A phenylalanine sits almost at the very beginning of our target, a DUF4062 domain-containing protein from Streptomyces. It lies on a strand whose backbone is open to pairing, with hydrophobic side chains and arginines nearby.

Here is the target: MFTANAVRIFIASPVDVQRERVVVREAMRHWNAVHAPNRKVILLPVGWETHAAPDSRNPAQDLIDKKLIDHCDVLIGLFHARIGTRAKDAVPATVHEIERFRQAGKRASIYFCTRNVPRALADGARLVDRLQKKLHSMNDAGLTDTYGTPESLKSKLDLLFNEVADEYTPSKDATS

And here is our starting minibinder, 72 residues long: MSDDEAAAALTPAQLEFLREEFEAMFGPGPNGKPPSDEELEEFMRANAGSMKEGRIIQLPDDLYRRLLEAAR

A model of the two together, with the target as the first chain:
């Protein structure tokens, strides 16, 4: 039996960044395998889309209740050319949700892709540009960042995970 | 909910969802073998009181082994 502190990470990403969502989850799994044994911290992804289910209660679905954002410790946002407009497609990270999360003292990190935007997505990309400008205007260092490749995103995620884990590592100050 | 009722209440859809969650957290495991129904039920029992409200998570030995294998 292995026991650890859980750090719940909500991943907010529209469907046009599915590959990046996979990168985040793979980075979390790798971090857990390398660091969880010594740190006694496990990173848990939250924000799975659930299929529309009958009103019957599914224990696993309760872990993904829309209110689980309020119980998460870290918010990761990923954006390229879609803002995300419906809960069933993705949970959008609105400016109001991001502000509330940070006002509660919790870490939010929003990553914007620098890849070229396909013409079919130009309207969505304008909405993403507005979000990026609004968040940048809040003058919060570390709230926003960019990435161009999966490798650069993973490197930034590794730094974030180490910083977050340091805050949630069990205290050793109980020695005397 | 009784322990017998909780164990009997897991549907095939619930088990499949949990297997996908575990693959995301722990990787596919050796040769892509998913967790067994018994491993998933043991995890749910070990964490029933703490999963939603507590910070502590407990991994039974087989699931802990899967976590370590994700680094390979």
């Amino acid at each position: 039996m292995f026991t650890a502190n859980a750090v719940r990470i909500f991943i907010a990403s529209p469907v046009d960044v599915q590959r990046e969502r996979v990168v985040v989850r793979e980075a979390m799994r790798h971090w857990n395998a390398v660091h969880a044994p010594n740190r006694k911290v496990i990173l848990l992804p939250v924000g799975w889309e659930t299929h529309a289910a009958p009103d019957s209660r599914n224990p696993a679905q309760d872990l993904i209740d829309k209110k689980l954002i309020d119980h998460c410790d870290v918010l990761i946002g990923l954006f390229h050319a879609r803002i995300g407009t419906r809960a069933k497609d993705a949970v959008p990270a609105t400016v109001h949700e991001i502000e509330r999360f940070r006002q509660a003292g919790k870490r939010a990190s929003i990553y914007f892709c620098t890849r070229n935007v396909p013409r079919a997505l130009a309207d969505g990309a304008r909405l993403v540009d507005r979000l990026q400008k609004k968040l940048h205007s809040m003058n919060d260092a570390g709230l926003t960042d960019t990435y161009g490749t999966p490798e650069s995103l993973k490197s930034k995620l590794d730094l974030l995970f180490n910083e977050v884990a340091d805050e949630y590592t069990p205290s050793k100050d109980a020695t005397s | 909910m009784s322990d017998d009722e909780a164990a009997a209440a897991l549907t095939p859809a619930q088990l499949e969802f949990l297997r996908e969650e575990f693959e995301a957290m722990f990787g596919p495991g050796p040769n892509g073998k998913p967790p067994s129904d018994e491993e998933l039920e043991e995890f749910m029992r070990a964490n029933a009181g703490s999963m939603k409200e507590g910070r502590i998570i407990q991994l039974p030995d087989d699931l802990y082994r899967r976590l370590l294998e994700a680094a390979r």

That phenylalanine is F2. The binder lays its own strand alongside, with I57 and L59 hydrogen bonding to the backbone of target A4 and F2, while its second and fourth helices touch the surrounding surface. Every structure and every effect on binding here is a computer prediction, not a measurement.

## Candidate 1: F26N

We begin with F26N, in the binder's second helix, where the phenylalanine only grazes target R29. Predicted affinity is far lower, and no reliable pose emerges. So light a contact hardly explains that; perhaps the ring supports the binder's own fold.

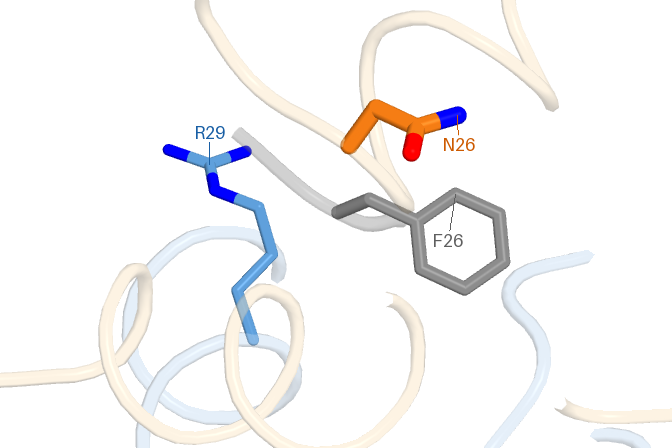
F26N beside target R29, with the old side chain gray, the new one orange and target residues blue. Dashes in these pictures mark polar contacts in a single prediction; the description keeps to bonds found in a majority of the models.

## Candidate 2: P60F

P60F replaces a loop proline that rests on target M1. The edit is computed to be highly unfavorable, leaving the binder's placement uncertain. Proline's rigidity may help shape the exit from the strand.

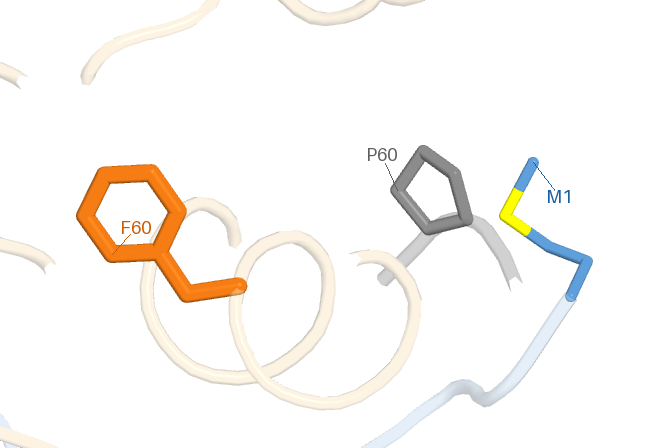
P60F next to target M1.

## Candidate 3: L40E

L40E changes a third-helix leucine with no lasting target contact. This candidate is expected to be a stronger binder and becomes the running best. The glutamate makes no steady contact either, but the pose shifts: binder E21 gains a salt bridge to target R8, and binder F17 packs against target R8 and H71. The benefit appears indirect.

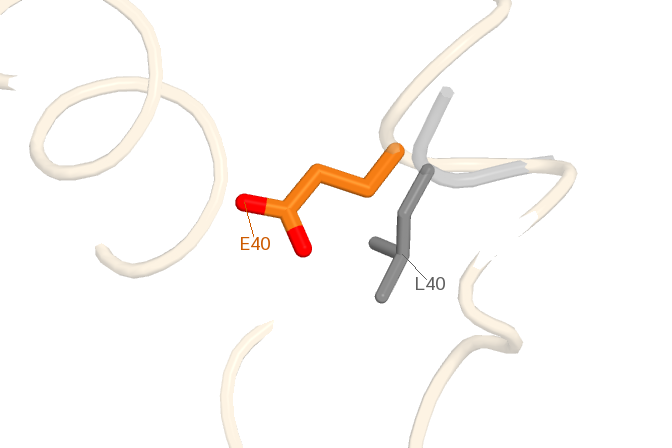
L40E, with no target residue close enough to draw.

## Candidate 4: A46K

In the same helix, A46K replaces an alanine that brushes target M1. Predicted affinity drops sharply, and no convincing pose remains. A long, charged side chain may fit poorly here.

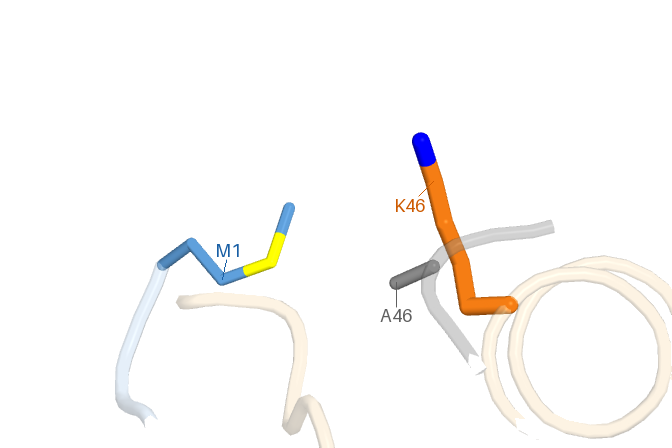
A46K near target M1.

## Candidate 5: A7V, M25I, G49A, Q58V

Now take A7V, M25I, G49A and Q58V together. Binder A7 and G49 have no steady target contacts, second-helix M25 packs on target L44, and strand residue Q58 on target M1.

The combination is computed to be favorable, and we carry all four forward. I25 reaches both target I42 and L44, while V58 keeps the M1 contact. Hydrogen bonds appear from binder E20 to target H51 and from binder P28's backbone to target R29. Isoleucine plausibly suits the hydrophobic patch, but no single edit can be credited.

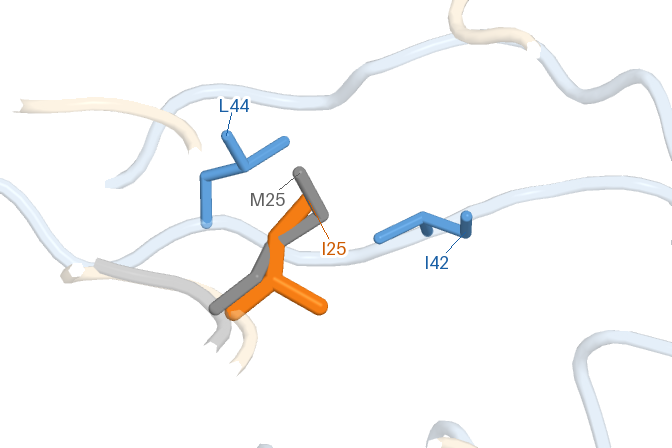
M25I with target I42 and L44.

## Candidate 6: G54P

G54P alters a loop glycine that has no steady target contact in this pose. We get what is expected to be a weaker binder. Proline adds no contact of its own, those two new hydrogen bonds disappear, and neighboring R55 leaves target N5. The loop may need glycine's flexibility.

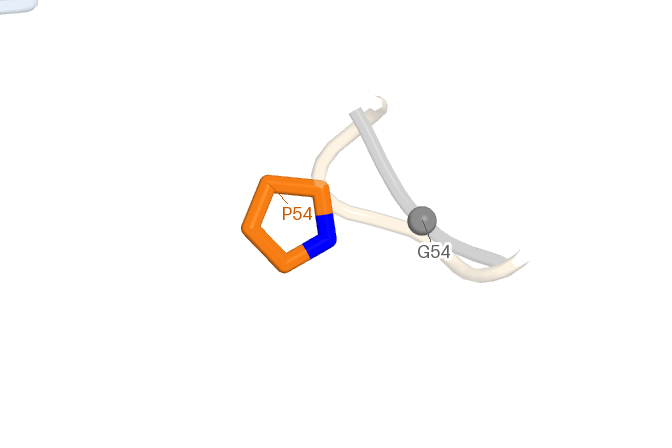
G54P, with no target residue within drawing range.

## Candidate 7: A24R, I57V, L59S, L68K

Next come A24R, I57V, L59S and L68K. Binder A24 touches target P45, and binder L68 touches target A33 and P37. The strand's I57 and L59 cover target F2, A6, I42 and L44 between them.

Predicted affinity is much lower, with no dependable pose. Shrinking or charging so many nonpolar contacts probably undermines the interface, though we cannot separate the effects.

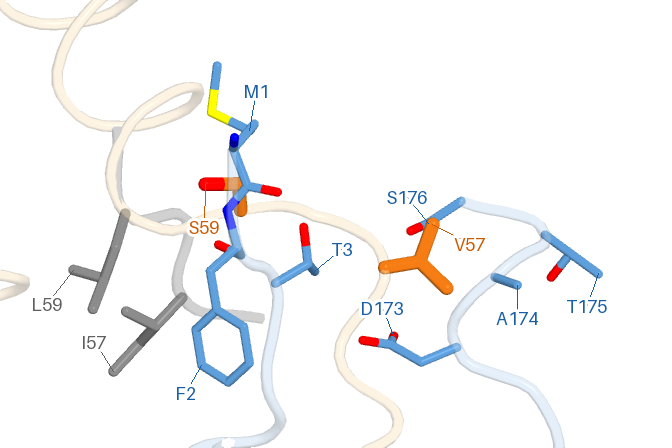
I57V and L59S near target M1, F2 and T3.

## Candidate 8: D61Y

D61Y replaces a loop aspartate that hydrogen bonds to the backbone of target M1. This is computed to be strongly unfavorable. Tyrosine only skims M1, and the hydrogen bond is gone, suggesting that a small polar group suits this spot better than a bulky ring.

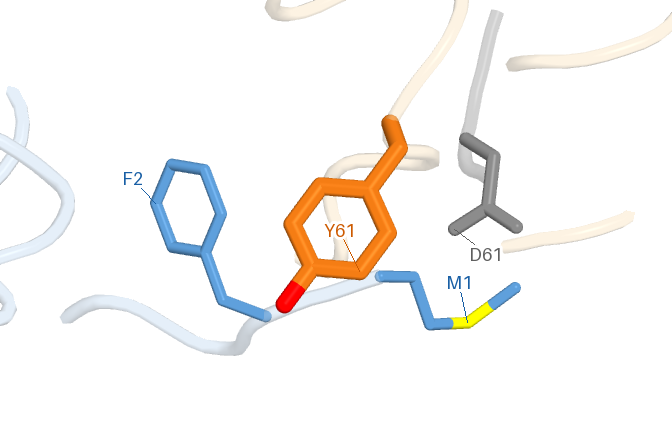
D61Y beside target M1 and F2.

## Candidate 9: I25D

With I25D, we change the isoleucine lying on target I42 and L44. The result is expected to be a far weaker binder, and it finds no trustworthy pose. Burying a charge against hydrophobic side chains is the likely cost.

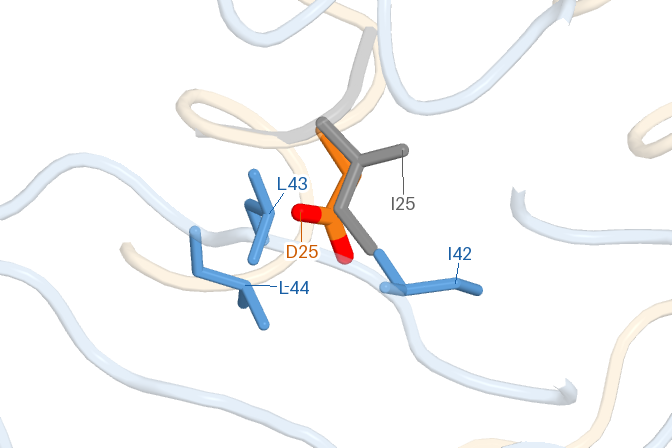
I25D with target I42, L43 and L44.

## Candidate 10: Y64P

Y64P sits early in the fourth helix, where tyrosine contacts target F2 and P37. Predicted affinity is higher, giving us a new running best. Proline packs on target A33 and P37, while binder L63 takes over F2 and binder L67 reaches target R29. Helices often tolerate proline in their first turn, and its compact ring may let this one settle differently against the target.

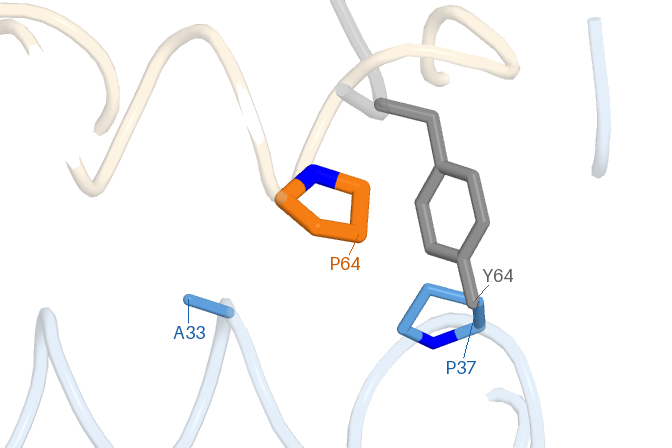
Y64P with target A33 and P37.

## Candidate 11: E21D, A24V, G29L, P64R

Consider E21D, A24V, G29L and P64R. Binder E21 pairs with target R8, and A24 touches target P45. The loop's G29 grazes target E26 and R29, while P64 rests on target A33 and P37.

Together they are computed to be very unfavorable. The salt bridge survives, V24 adds target L44, and L29 packs on target R29, but R64 trades its site for target F2. The pose shifts, and binder R55 loses a hydrogen bond to target A6. Those losses may outweigh the added packing, with no one edit clearly responsible.

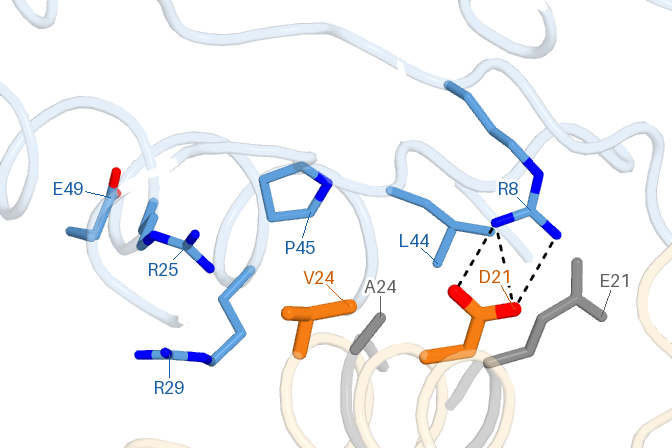
A24V and E21D near target R8, R29, L44 and P45.

## Candidate 12: A70L

A70L enlarges a fourth-helix alanine just touching target R29. Predicted affinity is lower. Leucine does pack against the arginine, so the contacts don't explain the decline.

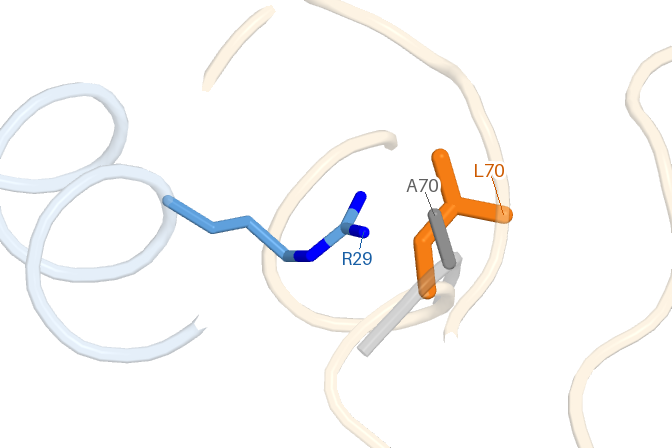
A70L beside target R29.

## Candidate 13: G54P

We return to G54P, now with the glycine's backbone hydrogen bonded to target R8. On this background, it is expected to be a much weaker binder. The bond persists, but binder R55 loses its packing on target N5 and Y168. In both settings, proline seems to disturb its neighbor.

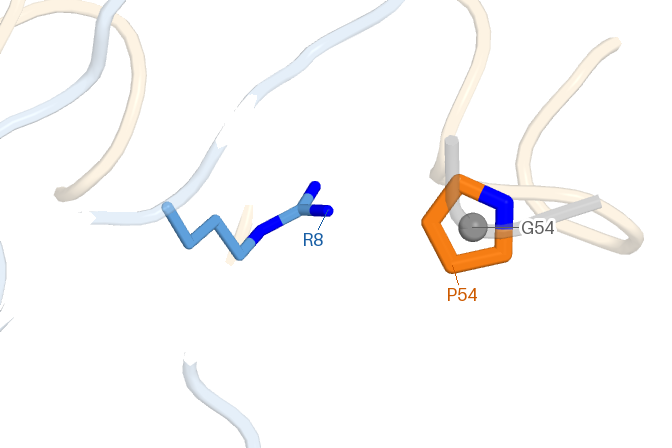
G54P next to target R8.

## Candidate 14: A13E

A13E changes a second-helix alanine without steady target contact. Predicted affinity is essentially unchanged, so the running best stands. Glutamate also stays clear of the target, presumably facing solvent.

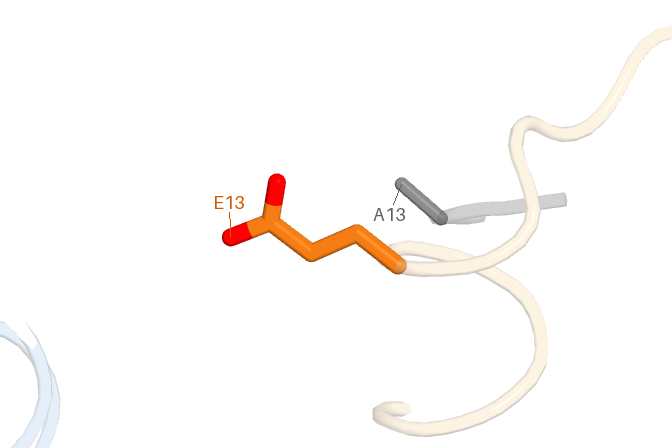
A13E, with no target residue near enough to show.

## Candidate 15: S50N

S50N swaps a loop serine that has no regular partner on the target. The edit is computed to be about neutral and is not kept. Asparagine finds no partner either.

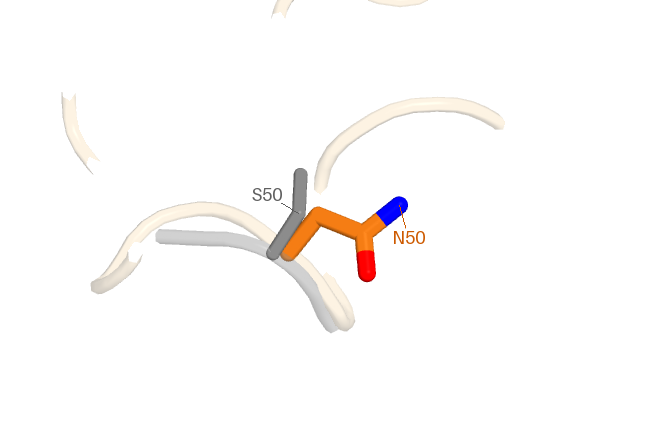
S50N, with no target residue close enough to appear.

## Candidate 16: L59E

L59E changes the strand leucine that pairs with target F2's backbone and packs on F2 and I42. Predicted affinity falls steeply, and the pose becomes unreliable. Glutamate could make the same backbone bond, so the nonpolar side chain probably matters, consistent with the earlier candidate carrying serine here.

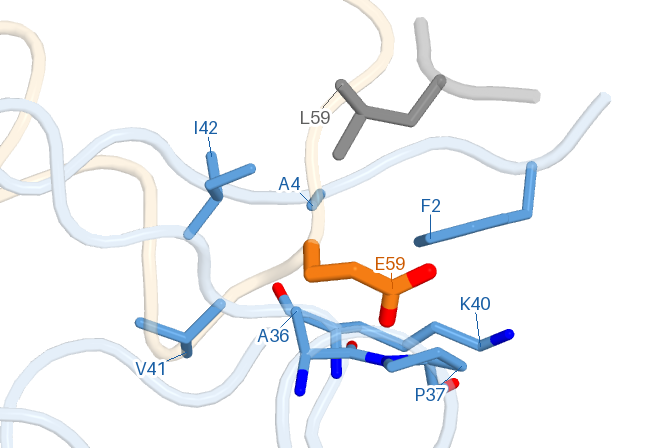
L59E among target F2, A4, P37 and I42.

## Candidate 17: V58R

One position back, V58R replaces a valine resting on target M1. Predicted affinity stays about the same, and we keep valine. Arginine lightly touches target M1, F2 and T3. Side chains alternate along a strand, so this one probably points away from the hydrophobic patch.

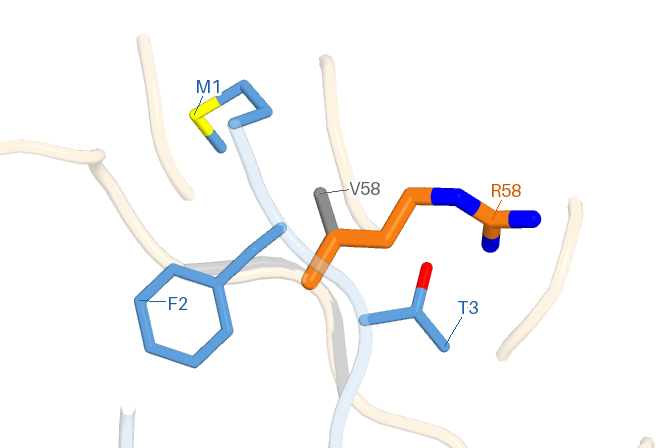
V58R alongside target M1, F2 and T3.

## Candidate 18: E21R, A24E, I56K, P64A

Here we combine E21R, A24E, I56K and P64A. Binder E21 forms the salt bridge with target R8, A24 touches target P45, strand residue I56 touches target T3, and P64 meets target A33 and P37.

This candidate is expected to be a far weaker binder. R21 puts positive charge beside target R8, and E24 lies against nonpolar L44 and P45. K56 retains its contact, while A64 moves to target F2. Repulsion is a plausible contributor, but it is not isolated.

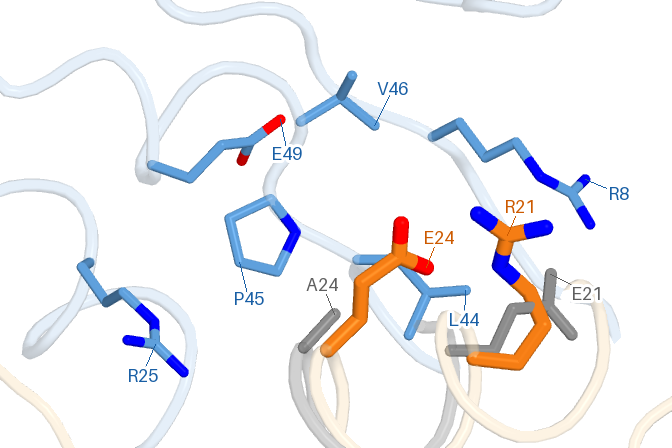
A24E and E21R near target R8, L44 and P45.

## What this target wants

The overall best is candidate 10, carrying A7V, M25I, L40E, G49A, Q58V and Y64P. Its modelled interface is confident, and its predicted affinity is far higher than at the start.

Its sequence is: MSDDEAVAALTPAQLEFLREEFEAIFGPGPNGKPPSDEEEEEFMRANAASMKEGRIIVLPDDLPRRLLEAAR

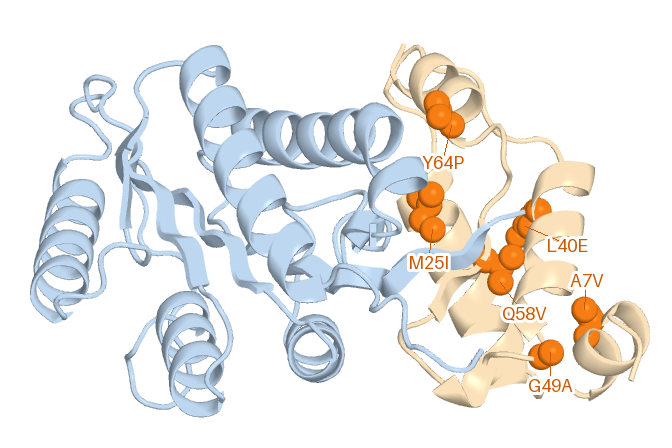
The final complex, with the target pale blue, the binder pale orange and side chains that differ from the start as orange spheres.

The predictions favor a binder strand paired with the target's first strand, with hydrophobic I57 and L59, joined by I25, covering target F2, I42 and L44. They favor an acidic residue at binder position 21 facing target R8, and a flexible G54 beside R55, which bonds to target A6 and forms a salt bridge with target D73. Beyond the strand, they favor P60, a small polar D61 at target M1, and compact P64 against target A33 and P37.

Binder positions 13, 50 and 58 look tolerant. The predictions argue against acidic residues at 25 or 59, proline at 54, and the bulkier replacements tried at 46, 60, 61 and 70. They also favor keeping F26, even though it scarcely touches the target.